Fitting a nanobody to the KH domain of Era

The surface this nanobody covers is part helix and part beta strand, with a few loop residues alongside. It mixes oily leucine, isoleucine and phenylalanine side chains with several lysines and arginines. It belongs to the type-2 KH domain of the GTPase Era from Syntrophus aciditrophicus.

Target sequence: THKEIPYSSAVVVDAFKEDEARNLIRISATINVEKESQKGIIIGKKGTMLKEIGTRARVDMEKFFATRIFLELFVRVRK

Starting nanobody: EVQLVESGGGLVKPGGSLRLSCAASGFTFSDYAMAWFRQAPGKEREFVSAINAFGSTRYADSVKGRFTISRDNAKNSLYLQMNSLRAEDTAVYYCAADSTGNYQTLEYGGADYWGQGTLVTVSS

Here is the predicted structure of the unmutated complex.
């Protein structure tokens, strides 16, 4: 990724669905972190970092797949 | 060009119910995540509930089991059904929208558009 994610985090793609009717690909993904403090860093003040991460990832994916992308990102603390 | 207009606020007794509506225009409603926030006098605006473009919902702990968020994409409308109302629910309730569709961004207050608010007063 262009922005660094903390070393202890992991990204899991939860869903990847083509929607031919809307001519887009729906992707849901989870960023797993170990601690609440790491979650706060990735989300950022008023969610601005998570929004920026998602926007950049969506733009990159739209270039790669040459189609519209709906990208949903979640940050979750895992045990 | 973008408008979010809340309605349905009013005075209600504790234990009562109220349904808020938010009429949206100026954007493709079905592509946006939508949320409700509230702000009591002298307090910071706080997250109440969110619904993403595909119908998945989130609620603040303080309202879980009492409030239900829903959307009607055909009517470009967002709703909040509030049951078992308490005095601490008294606030101005705001409708919010975010183009990323990501409700965690909304949960932390990162919305592209906000409504003007509708007042809910819970008092005997």
């Amino acid at each position: 990724t262009h922005k660094e994610i903390p070393y202890s985090s992991a990204v899991v793609v939860d869903a990847f669905k083509e929607d031919e009717a809307r001519n887009l690909i729906r992707i849901s993904a989870t960023i797993n972190v170990e601690k609440e403090s790491q979650k706060g860093i990735i989300i950022g003040k008023k969610g601005t970092m998570l929004k920026e991460i998602g926007t950049r990832a969506r733009v990159d994916m739209e270039k790669f797949f040459a189609t519209r992308i709906f990208l949903e990102l979640f940050v979750r603390v895992r045990k | 060009e973008v408008q979010l207009v809340e309605s349905g606020g009013g005075l209600v007794k504790p234990g009562g119910s109220l349904r808020l509506s938010c009429a949206a225009s100026g954007f493709t409603f079905s592509d946006y995540a939508m949320a409700w926030f509230r702000q009591a006098p002298g307090k910071e605006r706080e997250f109440v509930s969110a619904i993403n473009a595909f119908g998945s919902t989130r609620y603040a702990d303080s309202v879980k089991g009492r409030f239900t968020i829903s959307r009607d994409n055909a009517k470009n409308s967002l709703y909040l059904q509030m049951n078992s109302l308490r005095a601490e629910d008294t606030a101005v309730y705001y409708c919010a929208a975010d183009s990323t569709g990501n409700y965690q961004t909304l949960e932390y207050g990162g919305a592209d558009y906000w409504g003007q608010g509708t007042l809910v007063t819970v008092s005997s």

Every structure and outcome here comes from a computer prediction, and none from a lab measurement. Each mutant is built on the best design so far, called the baseline, and ranked against it. Swaps are always in the nanobody, and numbering runs straight along each chain instead of following an antibody scheme.

1. Asn52Leu + Gly101Asp + Gln104Glu puts an oily residue in CDR2, the second binding loop, and two acids in CDR3, the third. The starting design has no reliable placement on the target, so the old contacts are unknown. The mutant ranks worse. It cannot be placed either, leaving no structural explanation.

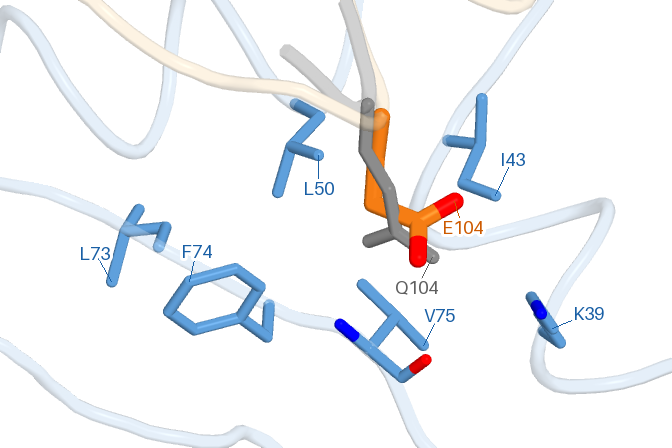
Gln104Glu near target Ile43, Phe74 and Val75, with the old side chain gray, the new one orange and target residues blue. Throughout, dashed lines are the polar contacts of just the one model drawn; a bond that most other predictions lack is treated as absent in the text.

2. Asn102Phe + Gln104Asn + Thr105Leu adds two large hydrophobic groups to CDR3 and shortens an amide, again at positions with no known partners. This combination also ranks worse. Its position stays uncertain, so extra oily bulk does not seem to be enough.

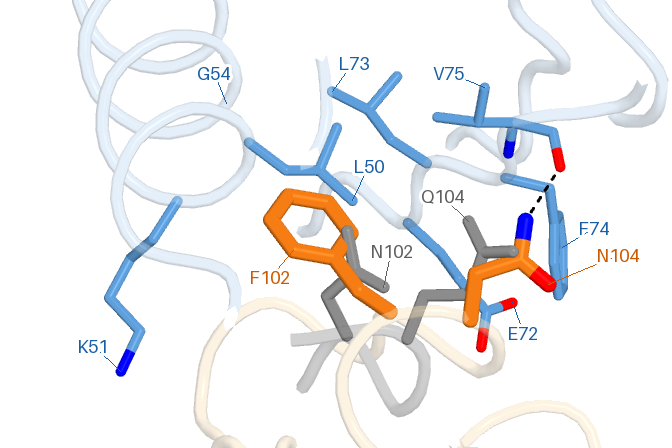
Gln104Asn and Asn102Phe with target Leu50, Leu73, Phe74 and Val75.

3. Asn102Ile trades a polar CDR3 side chain, its contacts unknown, for a branched hydrocarbon. The ranking hardly moves. No clear binding mode emerges, and the starting design remains the baseline.

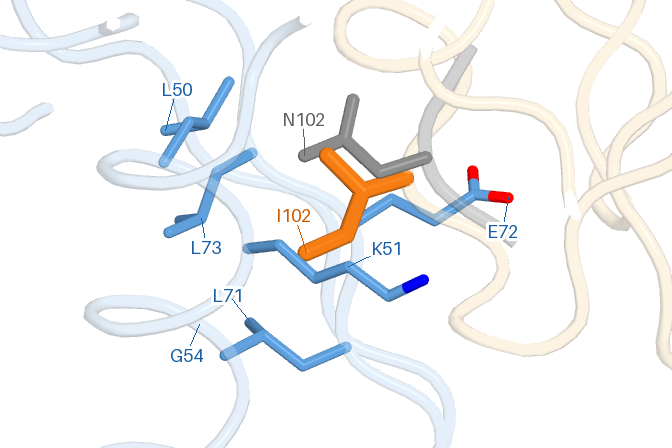
Asn102Ile near target Leu50, Gly54 and Leu73.

4. Gly110Lys gives a long, positive side chain to a CDR3 glycine with no established partner. It ranks worse. Charge repulsion or lost loop flexibility could be responsible, but there is no dependable complex to check.

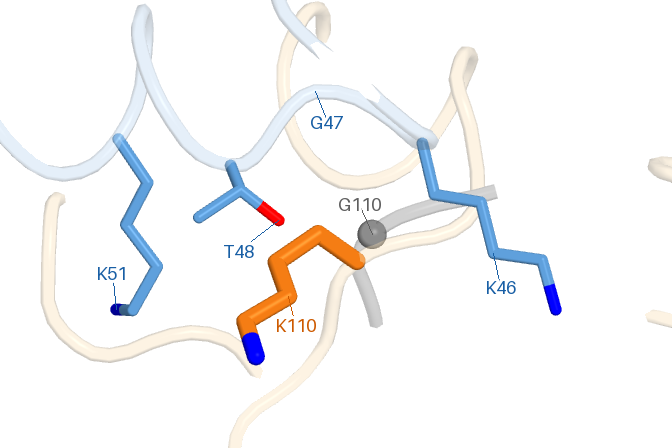
Gly110Lys beside target Lys46, Gly47 and Lys51.

5. Ala53Val + Asn102Ile + Thr105Val installs branched hydrophobic residues at one CDR2 and two CDR3 positions whose contacts are undefined. The mutant ranks far better and becomes the baseline. The model now settles on a placement: Val53 rests against target Phe70, Ile102 against Leu50 and Leu73, and Val105 against Leu50 and Lys51. Covering oily surface on both helix and strands probably anchors it. Ile102 alone made no difference, so the gain needs at least one of the valines.

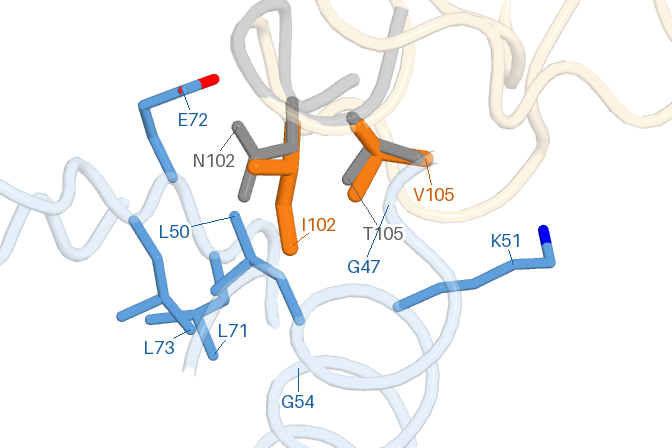
Asn102Ile and Thr105Val with target Leu50, Lys51 and Leu73.

6. Phe54Pro + Ile102Leu + Asp112Trp alters three contact points. Phe54 in CDR2 lies against target Leu24, Arg26 and Phe70, Ile102 meets the two leucines, and Asp112 in CDR3 forms a salt bridge with target Lys51. The result ranks far worse. The placement becomes unreliable, plausibly because an aromatic ring and a charge pair vanish together, though no swap can be singled out.

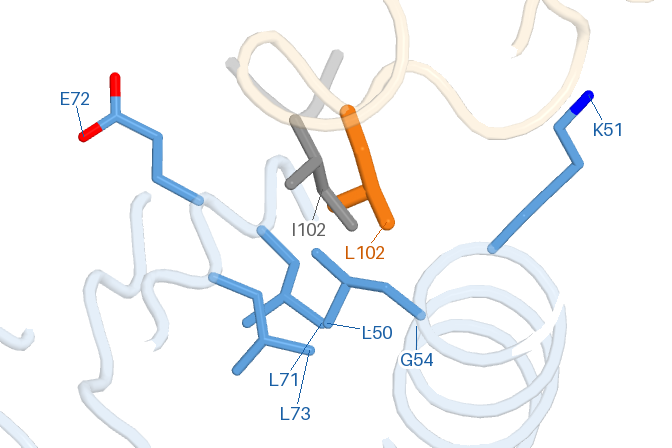
Ile102Leu near target Leu50, Leu71 and Leu73.

7. Asp31Tyr + Ile102Leu + Gln104Phe reaches into CDR1, where Asp31 pairs with target Arg68. Ile102 holds its leucine contacts, while Gln104 lies along target Phe74 and Val75 and hydrogen bonds to the Val75 backbone. This mutant ranks far worse too, with no trustworthy placement. The aromatic replacements cannot reproduce the salt bridge or the amide's hydrogen bond, although Leu102, shared with the previous mutant, may also matter.

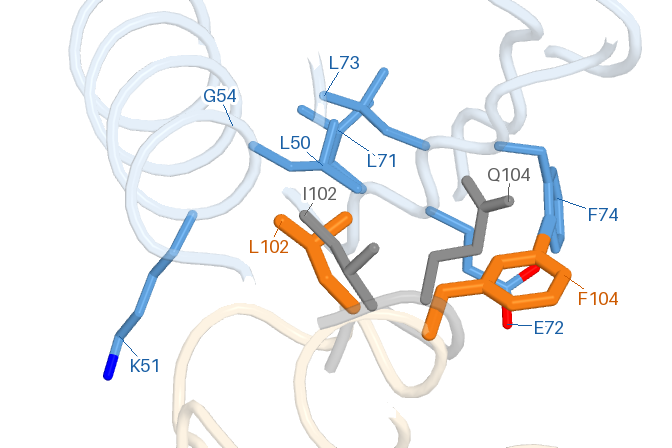
Ile102Leu and Gln104Phe with target Leu50, Leu73 and Phe74.

8. Gly109Ser adds a small hydroxyl side chain where CDR3 grazes target Lys46. It ranks worse. Serine makes the same faint contact, but elsewhere Asp31 loses its salt bridge to target Arg68. Replacing a flexible glycine may shift how the whole nanobody sits.

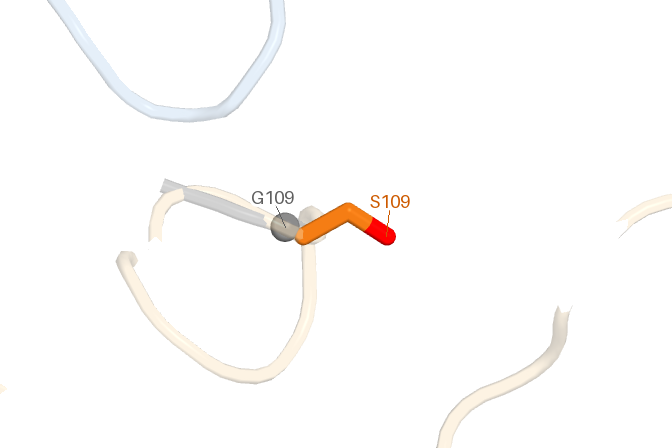
Gly109Ser, with no target residue close enough to draw.

9. Gly101Thr enlarges a CDR3 residue that brushes target Phe70 and Glu72. The mutant ranks about level with the baseline and is not kept. Threonine gains a hydrogen bond to the backbone of target Leu71, which may only repay the cost of shedding water or constraining the loop.

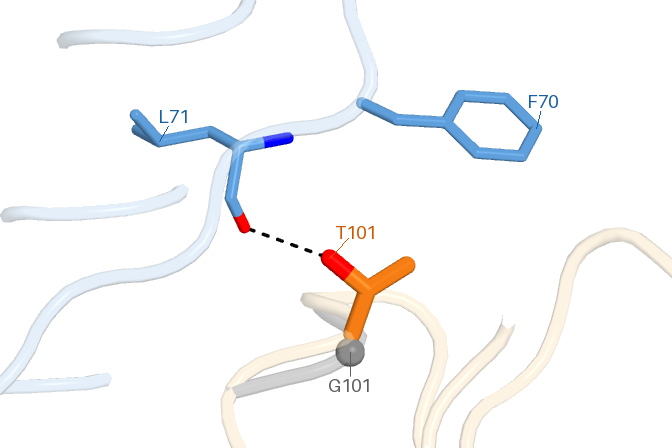
Gly101Thr beside target Phe70 and Leu71.

10. Ile102Gln puts an amide in place of the hydrocarbon touching target Leu50 and Leu73. The design ranks far worse, and the model can no longer position it reliably. As a single swap, this is good evidence that the settled interface depends on a well-fitting nonpolar residue here.

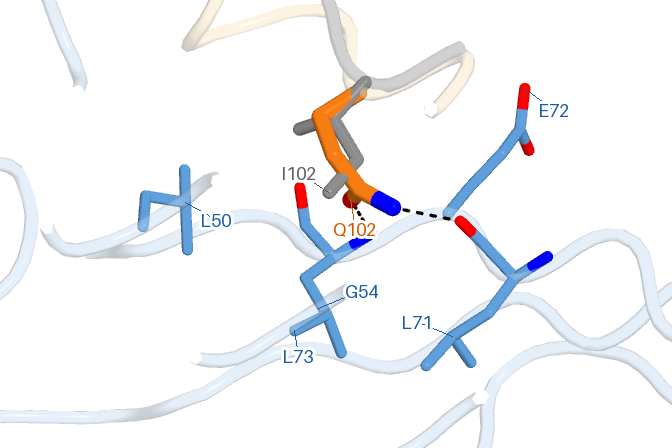
Ile102Gln near target Leu50, Gly54 and Leu73.

11. Gly101Arg brings a long, charged side chain to the glycine skimming target Phe70 and Glu72. This one ranks far worse and has no clear placement. Since threonine is tolerated, arginine's size, or its charge near target Arg58, is the likely problem.

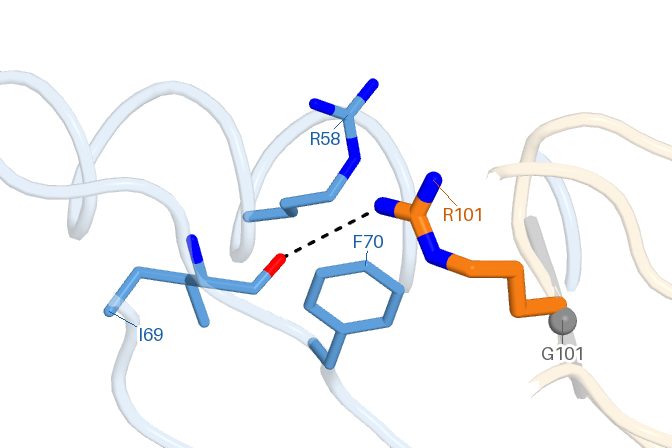
Gly101Arg with target Arg58, Ile69 and Phe70.

12. Ser99Arg replaces a CDR3 serine that only just reaches target Lys51. It ranks better and is carried forward. Arg99 lies against target Arg58, with its charge close to both Arg58 and Arg68. Arginines can stack their flat ends, which might offset the repulsion, but the contacts do not fully explain the gain.

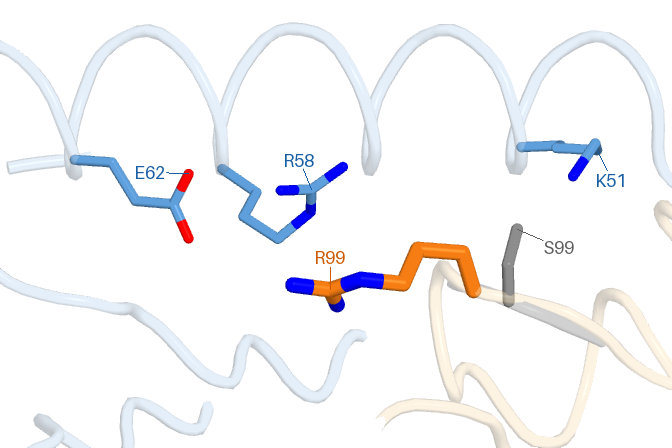
Ser99Arg near target Lys51, Arg58 and Glu62.

13. Asp112Glu lengthens by one carbon the acid paired with target Lys51. The mutant ranks far worse. Glu112 keeps only a glancing contact with that lysine, suggesting that the salt bridge needs aspartate's exact reach. New hydrogen bonds, from Asn52 to target Glu72 and from the Gly110 backbone to target Lys51, do not compensate.

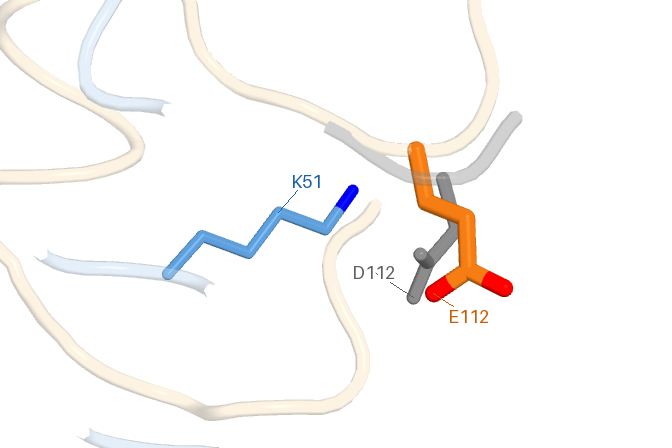
Asp112Glu beside target Lys51.

14. Tyr103Glu puts an acid in place of a CDR3 tyrosine with no consistent target contact. It ranks far worse. Glu103 brushes target Phe74 and Asn52 gains a hydrogen bond to target Glu72, neither of which explains the drop. Perhaps the ring supports the loop's own shape.

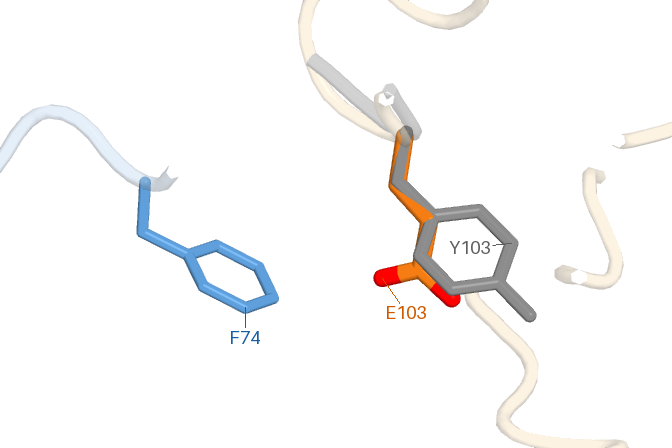
Tyr103Glu beside target Phe74.

15. Thr100Ser + Gly101Asn changes two CDR3 neighbors: Thr100 leans on target Lys51, and Gly101 grazes Phe70. The pair ranks better and joins the baseline. Ser100 lightly touches target Lys51, Thr55 and Leu71, Asn101 settles against Phe70, and Asn52 hydrogen bonds to Glu72. Better coverage of Phe70 may help, but neither swap is tested alone.

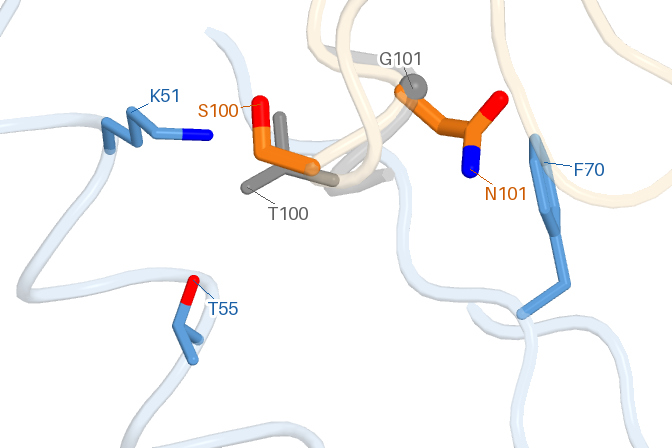
Thr100Ser and Gly101Asn with target Lys51, Thr55 and Phe70.

16. Asn52Leu replaces the CDR2 amide that contacts target Phe70 and hydrogen bonds to Glu72. This swap ranks better and is kept. Leucine gives up the bond but rests against Glu72, while Asp31 gains contact with target Phe70. Snug packing may be worth more here than the polar link. The same swap was part of the first mutant, so a losing combination need not condemn each member.

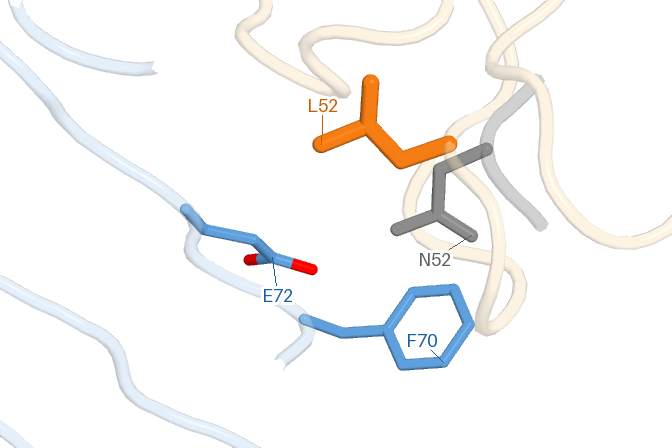
Asn52Leu near target Phe70 and Glu72.

17. Val53Ala + Asn101Gly restores two starting residues. In the baseline, Val53 sits on target Phe70, and Asn101 now just skims Leu71 and Glu72. The mutant ranks far worse. Ala53 still meets Phe70 and Gly101 brushes Leu71, but Asp31 loses contact with target Phe70, and Gln104 with target Ile43. The larger side chains may brace the loops for contacts elsewhere.

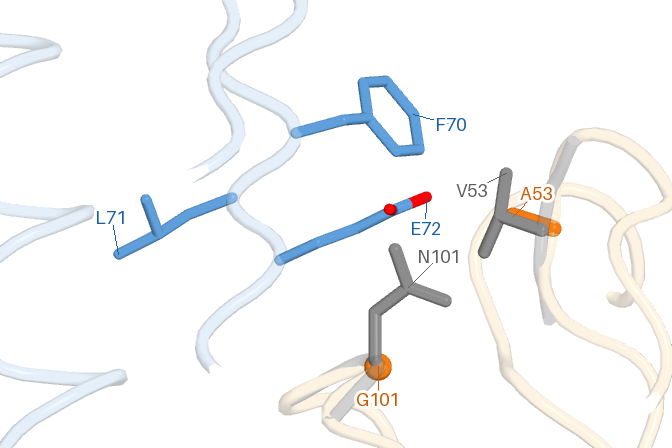
Val53Ala and Asn101Gly with target Phe70, Leu71 and Glu72.

18. Val53Leu + Arg99Ser + Ile102Asn changes the residues resting on target Phe70, Arg58 and the Leu50 and Leu73 pair, respectively. It ranks far worse. Leu53 keeps Phe70, Ser99 has no lasting partner, and Asn102 touches Leu50 and hydrogen bonds to the Leu73 backbone. Nanobody Asp31 and Leu52 lose packing contacts, though Tyr103 gains one. Earlier single swaps make positions 99 and 102 plausible culprits, without clearing Leu53.

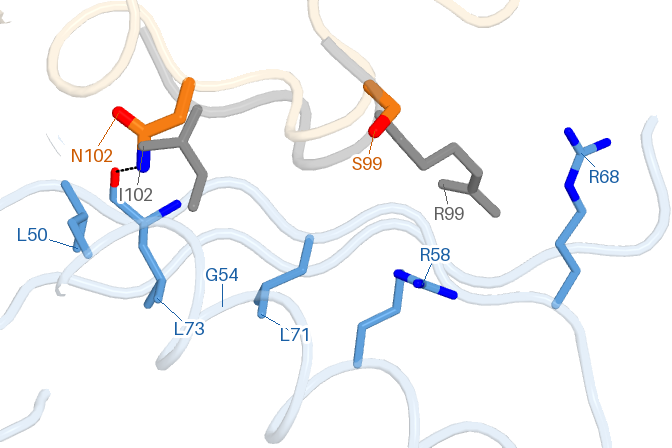
Ile102Asn and Arg99Ser with target Leu50, Arg58, Arg68 and Leu73.

The best design overall is mutant 16, carrying Asn52Leu + Ala53Val + Ser99Arg + Thr100Ser + Gly101Asn + Asn102Ile + Thr105Val. It ranks far better than the start, and its interface is predicted with confidence.

Final nanobody: EVQLVESGGGLVKPGGSLRLSCAASGFTFSDYAMAWFRQAPGKEREFVSAILVFGSTRYADSVKGRFTISRDNAKNSLYLQMNSLRAEDTAVYYCAADRSNIYQVLEYGGADYWGQGTLVTVSS

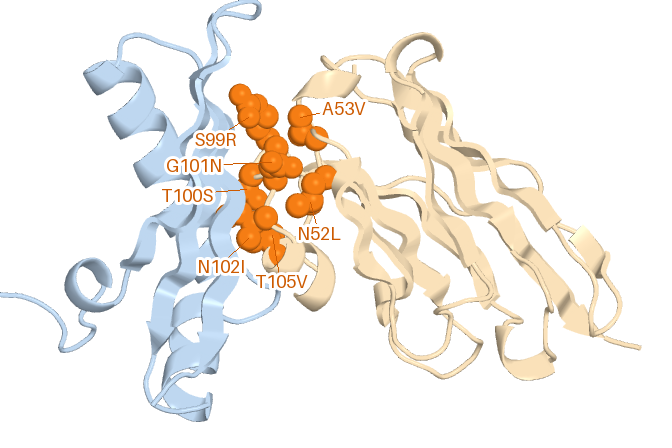
The final complex, with the target pale blue, the nanobody pale orange and side chains that differ from the start as orange spheres.

On this target, the predictions favor two hydrophobic anchors. In CDR3, Ile102 and Val105 cover target Leu50, with Ile102 also reaching Leu73. In CDR2, Val53 and aromatic Phe54 gather on target Phe70, with Leu52 alongside on Glu72. Single swaps support nonpolar side chains at 52 and 102, while the evidence for the others comes from combinations.

Around those anchors, the modelled interface uses short acids: Asp31 for target Arg68, and Asp98 and Asp112 for target Lys51. Gln104 hydrogen bonds to the backbone of target Val75, Tyr108 covers target Ile43 and Lys46, and Gly110 bonds to Lys46 backbone to backbone. The predictions also favor arginine at 99, despite its positive neighbors, and serine with asparagine at 100 and 101.

For predicted binding, the things to avoid are a polar residue at 102, a longer acid at 112, arginine at 101, and shrinking 53 and 101 together. Tyr103 and Gly109 also look worth keeping: they make little direct contact, yet the one replacement tried at each lowers the ranking.